Scientist: How does a small protein grip a site where greasy side chains lie among arginines and lysines? It has to cover the hydrocarbon while accommodating the positive charges. That is the problem posed by this dihydrofolate reductase from Verrucomicrobiota.

The target sequence is: MITIVAMTPSRVIGYRNAIPWRLPEDLRWFKQTTLGHPVLMGRKTFESLGKPLRGRANLVVSRTFSFDGVEMIPSLARFEPGRYEREVFVIGGAEIYRALLARCRQLLVTHIKAEYPGDAFFPAYEHLFRPTEEICDAGEFRIVRYERVEKMPQAEKCRK

The starting minibinder is: MSDEEFFKKLSQEEFDELLSSIAIQSKEELLRFAGKNGFIPKEAREAVKESVKNEEEKEKAYKVLEKKFKKGKLSQRLMNRILFFIFLQ

Modelled complex:
């Protein structure tokens, strides 16, 4: 699974069930990146979108929600991303990001340069992931690829 | 889900703001939606699709919407919904 997220320097991802910034170029990046892939989200994130994303399998984590054109995922613990032919993108919100962070192999992070007020945050991730590529810098934001680290070298003395 | 369901969930004020923010040719048809019935007429739906069909029209729509948002004429939630419709679909 790959996480895709936009956040402020303090890791704000939302405020009062809305996105406090307006960045069309980041929305274009999101669409281009996720198109043709399954997208996995919580109910609140789906409700903020207003309708299913076209050209993507929409997977919504809920036991009670139902919506035409959406696949319901009743349990994250039993969710099997390998049953899909293409990589599953995790698209939020905060609860879903937190629950799946350790199961993702990559993060695609849009680092918004300005701060915004927020009540929803992306979890701390730097202990699990390292930056591997700066994809772009678009003035108001930059996009960075992170990959999961396998091992942290610490206090190891080499005798070579 | 259909575009009809999206537009049905808008408040009257949100719908009026959307109509005044989108360029253009079928504005009169979209403006009559709130006064006549609970559905967006087929002609109005086609007009909305046409007004945001290509990247150039998306940029024009964004510039109009951004100006109205900065003047306090659009809520953050409505702005998000419109931008998601224009750029994510």
């Amino acid at each position: 699974m790959i996480t895709i997220v936009a956040m402020t320097p303090s890791r704000v991802i939302g405020y009062r069930n809305a996105i406090p910034w307006r960045l069309p170029e980041d929305l274009r990046w999101f669409k281009q990146t996720t198109l043709g892939h399954p997208v996995l989200m919580g109910r609140k994130t789906f409700e903020s979108l207003g309708k299913p994303l076209r050209g993507r399998a929409n997977l919504v984590v809920s036991r009670t929600f139902s919506f035409d054109g959406v696949e319901m995922i009743p349990s994250l613990a039993r969710f099997e991303p390998g049953r899909y032919e293409r990589e599953v993108f995790v698209i939020g919100g905060a609860e879903i990001y937190r629950a799946l962070l350790a199961r993702c192999r990559q993060l695609l992070v849009t680092h918004i340069k300005a701060e915004y007020p927020g009540d929803a945050f992306f979890p701390a991730y730097e202990h699990l992931f390292r930056p591997t590529e700066e994809i772009c810098d678009a003035g108001e934001f930059r996009i960075v690829r992170y990959e999961r680290v396998e091992k942290m070298p610490q206090a190891e003395k080499c005798r070579k | 889900m259909s575009d009809e369901e999206f537009f049905k969930k808008l408040s009257q004020e949100e719908f009026d703001e959307l109509l005044s923010s989108i360029a253009i040719q079928s504005k009169e048809e979209l403006l009559r939606f709130a006064g006549k019935n609970g559905f967006i007429p087929k002609e109005a739906r086609e007009a909305v699709k046409e007004s945001v069909k290509n990247e150039e029209e998306k940029e024009k729509a964004y510039k109009v919407l951004e100006k109205k948002f900065k003047k306090g004429k659009l809520s953050q939630r409505l702005m998000n919904r419109i931008l998601f419709f224009i750029f994510l679909q």

Colleague: The binder's fourth helix offers glutamates to target Arg22 and Arg28, while its fifth lays hydrophobic side chains against target Ile19, Leu27, Phe30, Leu49 and Leu53. Every structure here, and every gain, loss or lack of change, is computed rather than measured.

Scientist: What do the binder mutations Phe69→Arg + Phe84→Tyr + Gln89→Asp do?

Colleague: That design is predicted to bind far more weakly than the start, and cannot be placed reliably. Originally, binder Phe69 rests against target Arg22, Phe84 against target Ile19, Leu27, Ser48 and Leu49, and Gln89 against target Lys51 and Arg54. A hydroxyl among those hydrophobic residues may be costly, but no mutation is isolated.

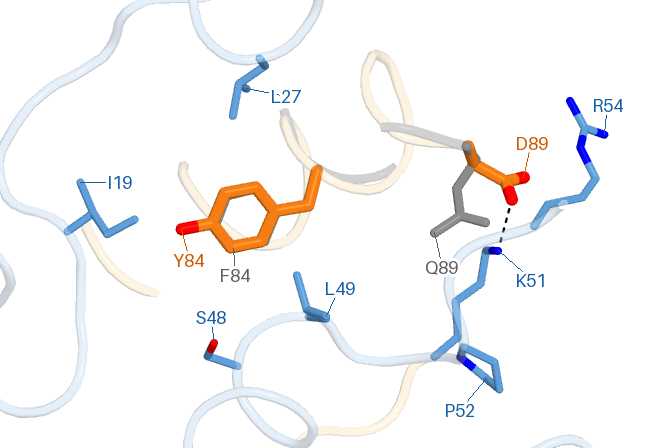
Gln89→Asp and Phe84→Tyr near target Ile19, Leu27, Lys51 and Arg54, with old side chains gray, new ones orange and target residues blue. Each close-up shows one of several predicted models, with close polar atoms joined by dashes; a bond that most other predictions lack is treated as absent in the text.

Scientist: And Tyr62→Phe + Phe69→Arg + Gln76→Leu?

Colleague: It is predicted to bind more weakly, so the start remains the incumbent, our best design so far. Binder Phe62 adds contact with target Arg22, but Arg69 brings a like charge beside that arginine. Binder Leu76 gains contact with target Ala18 while losing the hydrogen bond to the target's Ile19 backbone. Repulsion and the missing bond plausibly outweigh the extra packing.

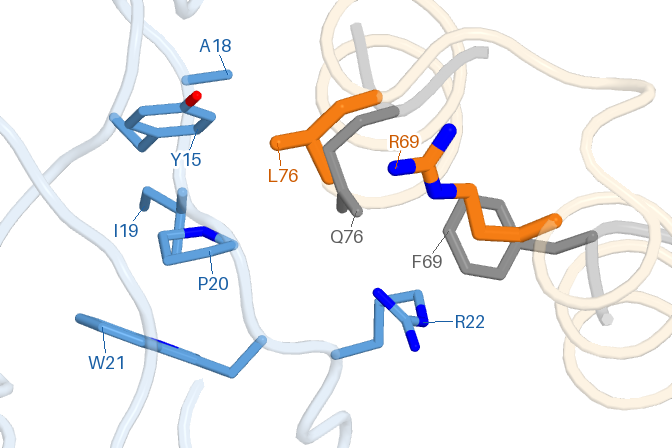
Gln76→Leu and Phe69→Arg with target Ala18, Ile19, Pro20 and Arg22.

Scientist: What about Gln76→Ala + Met79→Val + Phe84→Tyr?

Colleague: This too is predicted to bind more weakly. Binder Ala76 gives up glutamine's hydrogen bond, and positions 76, 80 and 84 all stop packing against target Ile19. Binder Val79 still meets target Arg22, which gains hydrogen bonds from binder Tyr62 and Asn80. Those apparently cannot make up for uncovering Ile19.

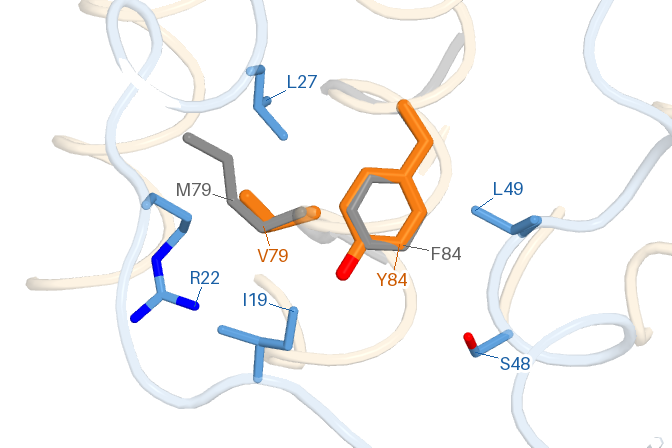
Phe84→Tyr and Met79→Val with target Ile19, Arg22, Leu27 and Leu49.

Scientist: How does Gly35→Pro + Tyr62→Phe fare?

Colleague: It is predicted to bind more tightly and becomes the incumbent. Binder Phe62 keeps tyrosine's contact with target Pro24 and adds Arg22, perhaps because a plain ring suits arginine's hydrocarbon stem. Binder Gln89 also picks up target Leu53. Position 35 has no lasting target contact either way, though proline could act through the fold.

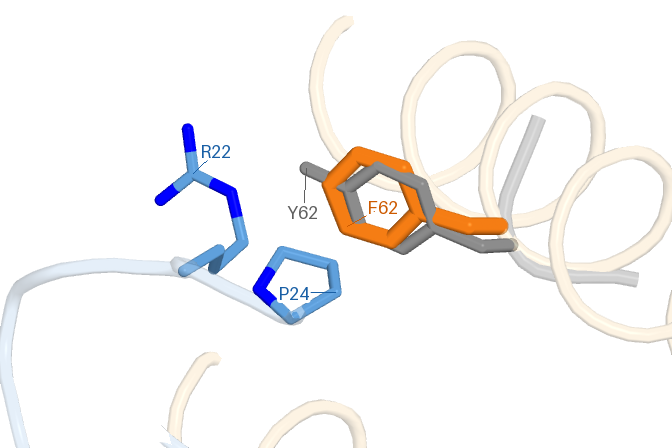
Tyr62→Phe with target Arg22 and Pro24.

Scientist: From there, what about Gln25→Thr + Asn80→Tyr + Phe87→Glu + Gln89→Glu?

Colleague: The design is predicted to bind much more weakly, with no dependable arrangement of the complex. In the incumbent, binder Asn80 hydrogen-bonds to the target's Ile19 backbone, and Phe87 covers target Pro24, Leu27 and Arg28. Glutamate might seem apt near arginine, but it probably cannot replace a ring on that largely hydrophobic patch. The other mutations may contribute.

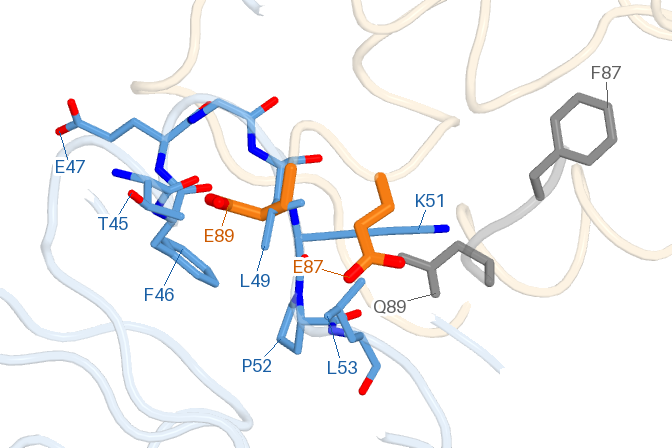
Overlay of Gln89→Glu and Phe87→Glu with target Leu49, Lys51, Pro52 and Leu53.

Scientist: And Ala23→Ser + Gln25→Ile + Gln89→Asn?

Colleague: It is predicted to bind more weakly. Binder position 23 loses contact with target Gly50, and position 25 stays unengaged. The shorter Asn89 loses target Leu53 and the hydrogen bonds to Pro52 and Arg54, bonding instead to target Lys31 and Lys51. The binder also shifts, so glutamine's reach may help seat it.

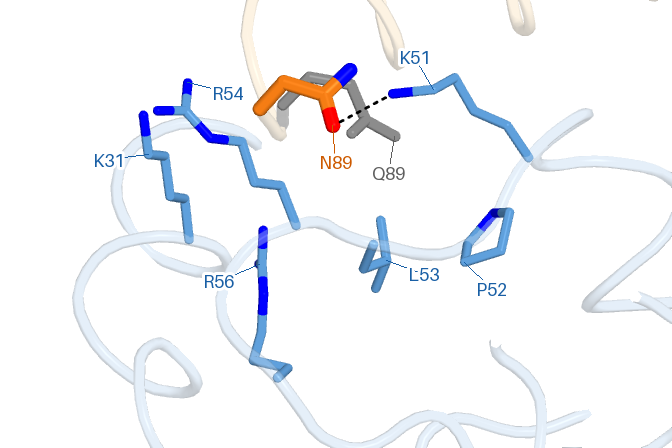
Gln89→Asn with target Lys31, Lys51, Leu53 and Arg54.

Scientist: What happens with Ala23→Ser + Gln25→Ala + Leu83→Ala?

Colleague: The predictions have it binding far more weakly, and its placement is uncertain. Binder Leu83 normally leans on target Arg22, and binder Ala23 on target Gly50. Trimming the leucine may leave a gap beside the arginine, though the accompanying mutations cloud that reading.

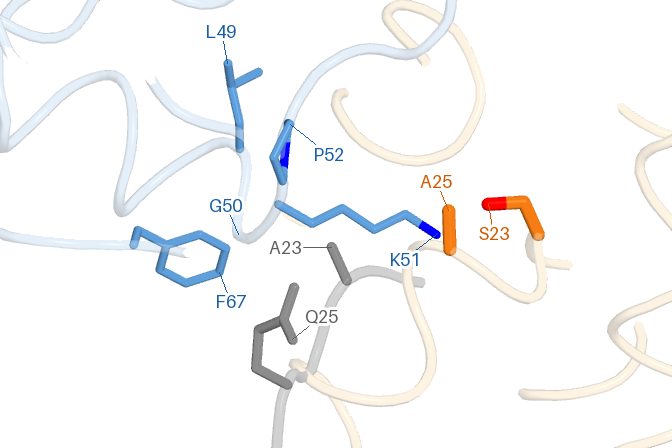
Overlay of Gln25→Ala and Ala23→Ser with target Gly50, Lys51 and Phe67.

Scientist: How about Glu59→Arg + Glu66→Phe + Arg81→Lys + Leu88→Arg?

Colleague: It is predicted to bind much more weakly, without a trustworthy bound structure. The mutations remove the glutamates that pair with target Arg28 and Arg22, and replace the arginine that bonds to the backbone of target Glu47 and Ser48. They also put a charge where binder Leu88 meets target Leu27, Phe30 and Leu53. Adding positive charge against a basic site is a likely liability.

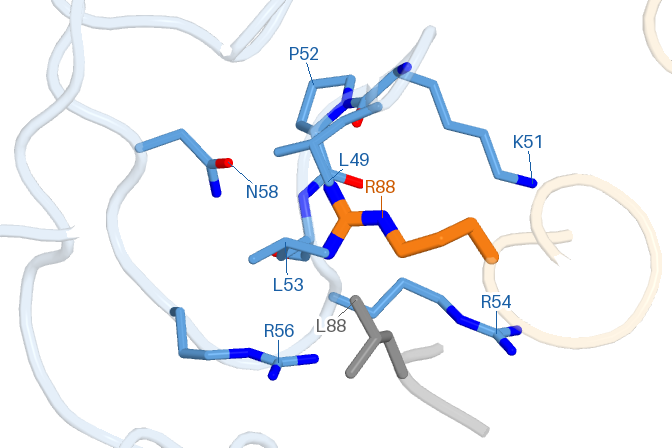
Overlay of Leu88→Arg with target Leu49, Leu53, Arg54 and Arg56.

Scientist: And Ile22→Gly + Lys68→Tyr + Ile82→Leu + Phe85→Tyr?

Colleague: This one is predicted to bind more tightly, and all four mutations carry forward. Binder Tyr85 lies against target Lys51, whereas Phe85 has no steady partner in the previous incumbent. Binder Gly22 only grazes that lysine, positions 68 and 82 stay off the target, and Glu66 loses its packing against target Arg22. Tyrosine may suit the lysine's long stem and polar tip, but the gain belongs to the set.

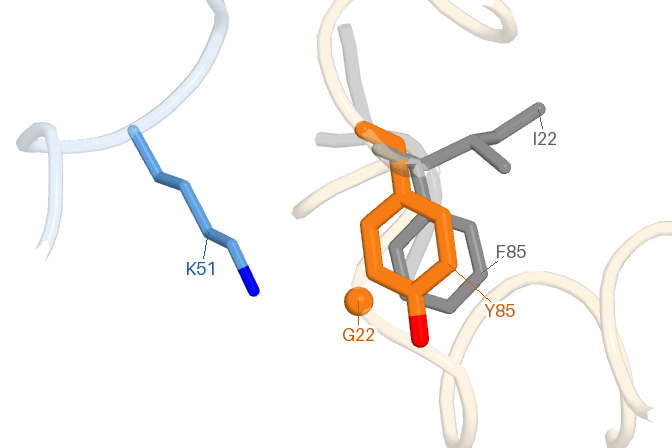
Overlay of Ile22→Gly and Phe85→Tyr with target Lys51.

Scientist: What does Gln76→Tyr + Leu83→Trp + Leu88→Met give?

Colleague: A design predicted to bind far more weakly, whose position on the target is unresolved. It replaces the binder's glutamine at target Ile19 and its leucines at target Arg22 and around Leu27, Phe30 and Leu53. The large rings may crowd a close fit, but there are no reliable new contacts to confirm that.

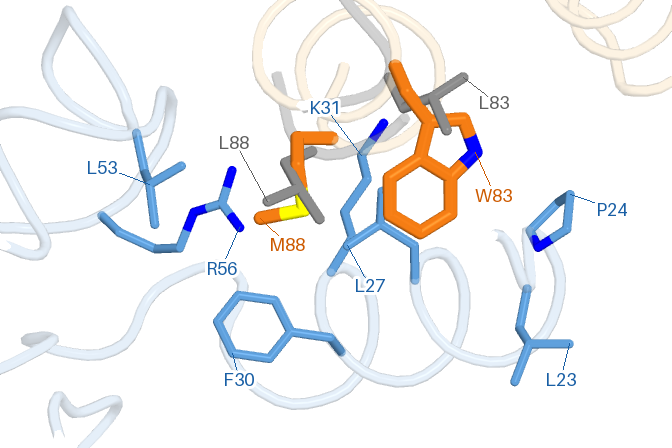
Leu88→Met and Leu83→Trp with target Pro24, Leu27, Phe30 and Leu53.

Scientist: What about Lys27→Leu + Pro35→Gly + Phe39→Leu in the binder?

Colleague: It is predicted to bind more tightly and takes over as incumbent. None of these positions holds a target contact before or after, so any effect seems indirect. Elsewhere, binder Gln25 now meets target Phe67, Glu66 regains its packing against target Arg22, and Arg77 bonds to the target's Arg16 backbone, while Gln89 loses its bond to target Pro52. The proline at 35 is evidently dispensable here.

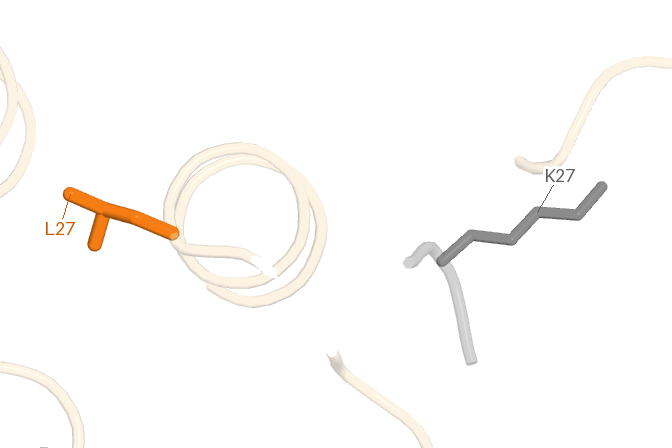
Overlay of binder Lys27→Leu, with no target residue close enough to draw.

Scientist: And Gln25→Asn + Glu66→Gly + Phe69→Leu + Leu88→Met?

Colleague: That combination is predicted to bind much more weakly. Binder Asn25 loses target Phe67, Gly66 forfeits the salt bridge to target Arg22, and Met88 keeps target Leu27 and Phe30 but misses Leu53. Binder Leu69 still touches target Arg22, while Gln76 stops packing against target Ala18 and Ile19. The losses probably add up, and glycine may also loosen the helix.

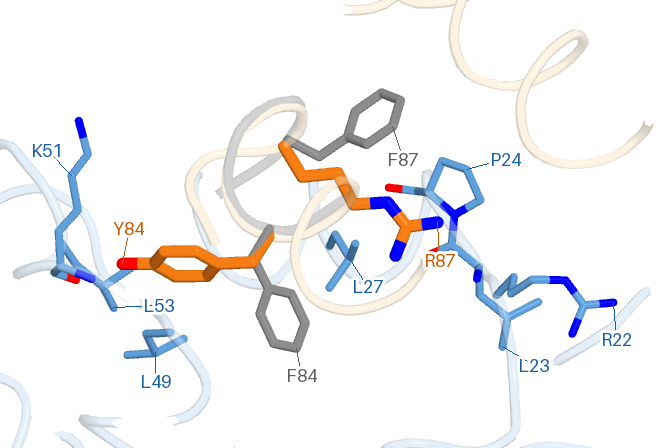
Overlay of Phe84→Tyr and Phe87→Arg with target Arg22, Pro24, Leu27 and Leu49.

Scientist: Just before that combination, the same incumbent receives Phe69→Leu + Phe84→Tyr + Phe87→Arg. How does that design fare?

Colleague: It is also predicted to bind far more weakly, and unlike the Met88 design it has no credible placement. It alters the ring on target Arg22 and both rings on target Leu27, and binder Arg87 could repel target Arg28. Every design with Tyr84 loses ground, though never with that mutation alone. Neither this design nor the Met88 one is kept.

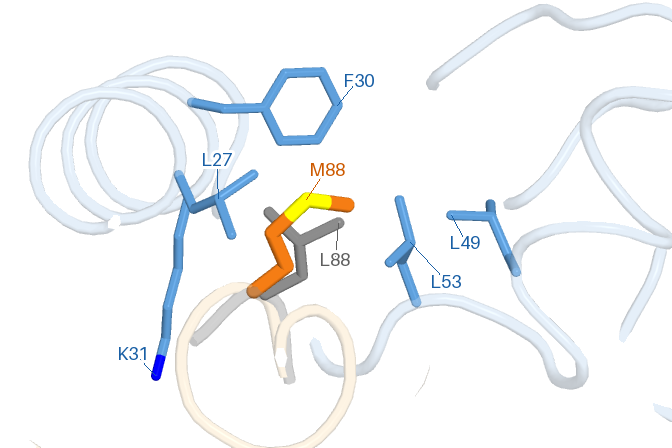
Leu88→Met with target Leu27, Phe30 and Leu53.

Scientist: What happens with Gly22→Ala + Phe69→Arg + Tyr85→Phe?

Colleague: It is predicted to bind more weakly. Binder Ala22 gains target Gly50 and Phe67, Phe85 keeps target Lys51, and Gln76 trades contact with target Ala18 for a hydrogen bond to target Arg22. Binder Arg69 again sits beside that arginine, making repulsion a plausible cause.

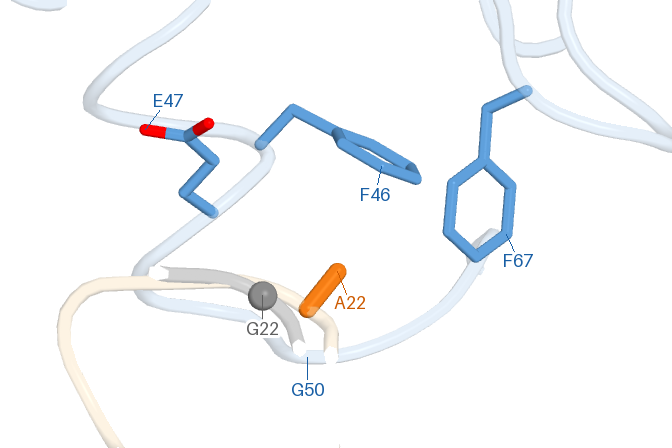
Gly22→Ala with target Glu47, Gly50 and Phe67.

Scientist: And Gln25→Ala + Val52→Arg?

Colleague: Predicted binding is about unchanged, so the incumbent stays. Binder Ala25 loses target Phe67 and only brushes Lys51, while binder position 52 remains off the interface. The Phe67 contact seems to matter little.

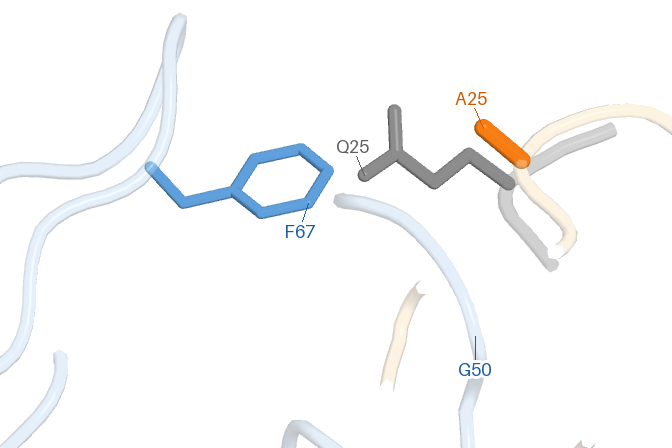
Gln25→Ala with target Gly50 and Phe67.

Scientist: Which design is best overall?

Colleague: The one carrying Ile22→Gly + Lys27→Leu + Phe39→Leu + Tyr62→Phe + Lys68→Tyr + Ile82→Leu + Phe85→Tyr, which is predicted to bind far more tightly than the start, with a confidently modelled interface.

Its sequence is: MSDEEFFKKLSQEEFDELLSSGAIQSLEELLRFAGKNGLIPKEAREAVKESVKNEEEKEKAFKVLEKYFKKGKLSQRLMNRLLFYIFLQ

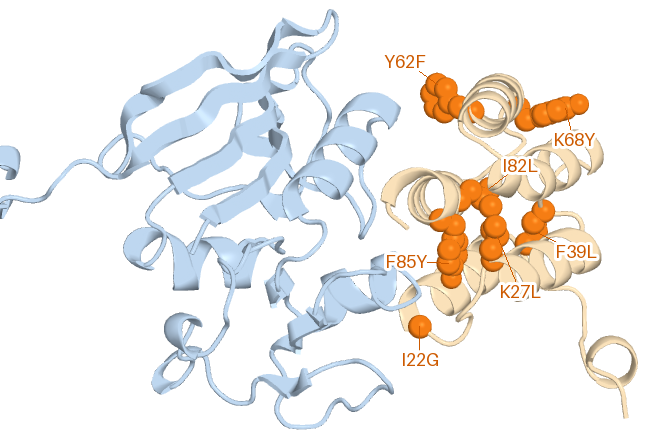
The whole final complex, target pale blue and binder pale orange, with side chains that differ from the start as orange spheres.

Scientist: So what does this target want from a binder?

Colleague: The predictions favor a hydrophobic core of binder Phe84, Phe87 and Leu88 around target Leu27, with binder Phe62, Phe69, Met79 and Leu83 surrounding target Arg22. They favor glutamates at binder 55, 59 and 66 facing the target's arginines, backbone hydrogen bonds made by binder Gln76, Asn80, Arg81 and Gln89, and a ring at 85 beside target Lys51. Changes away from the interface can help too. Because the mutations come in groups, single-position lessons remain inferences, but the predictions favor avoiding positive charge near the target's arginines, polar groups in the core, and large size changes at well-fitted positions.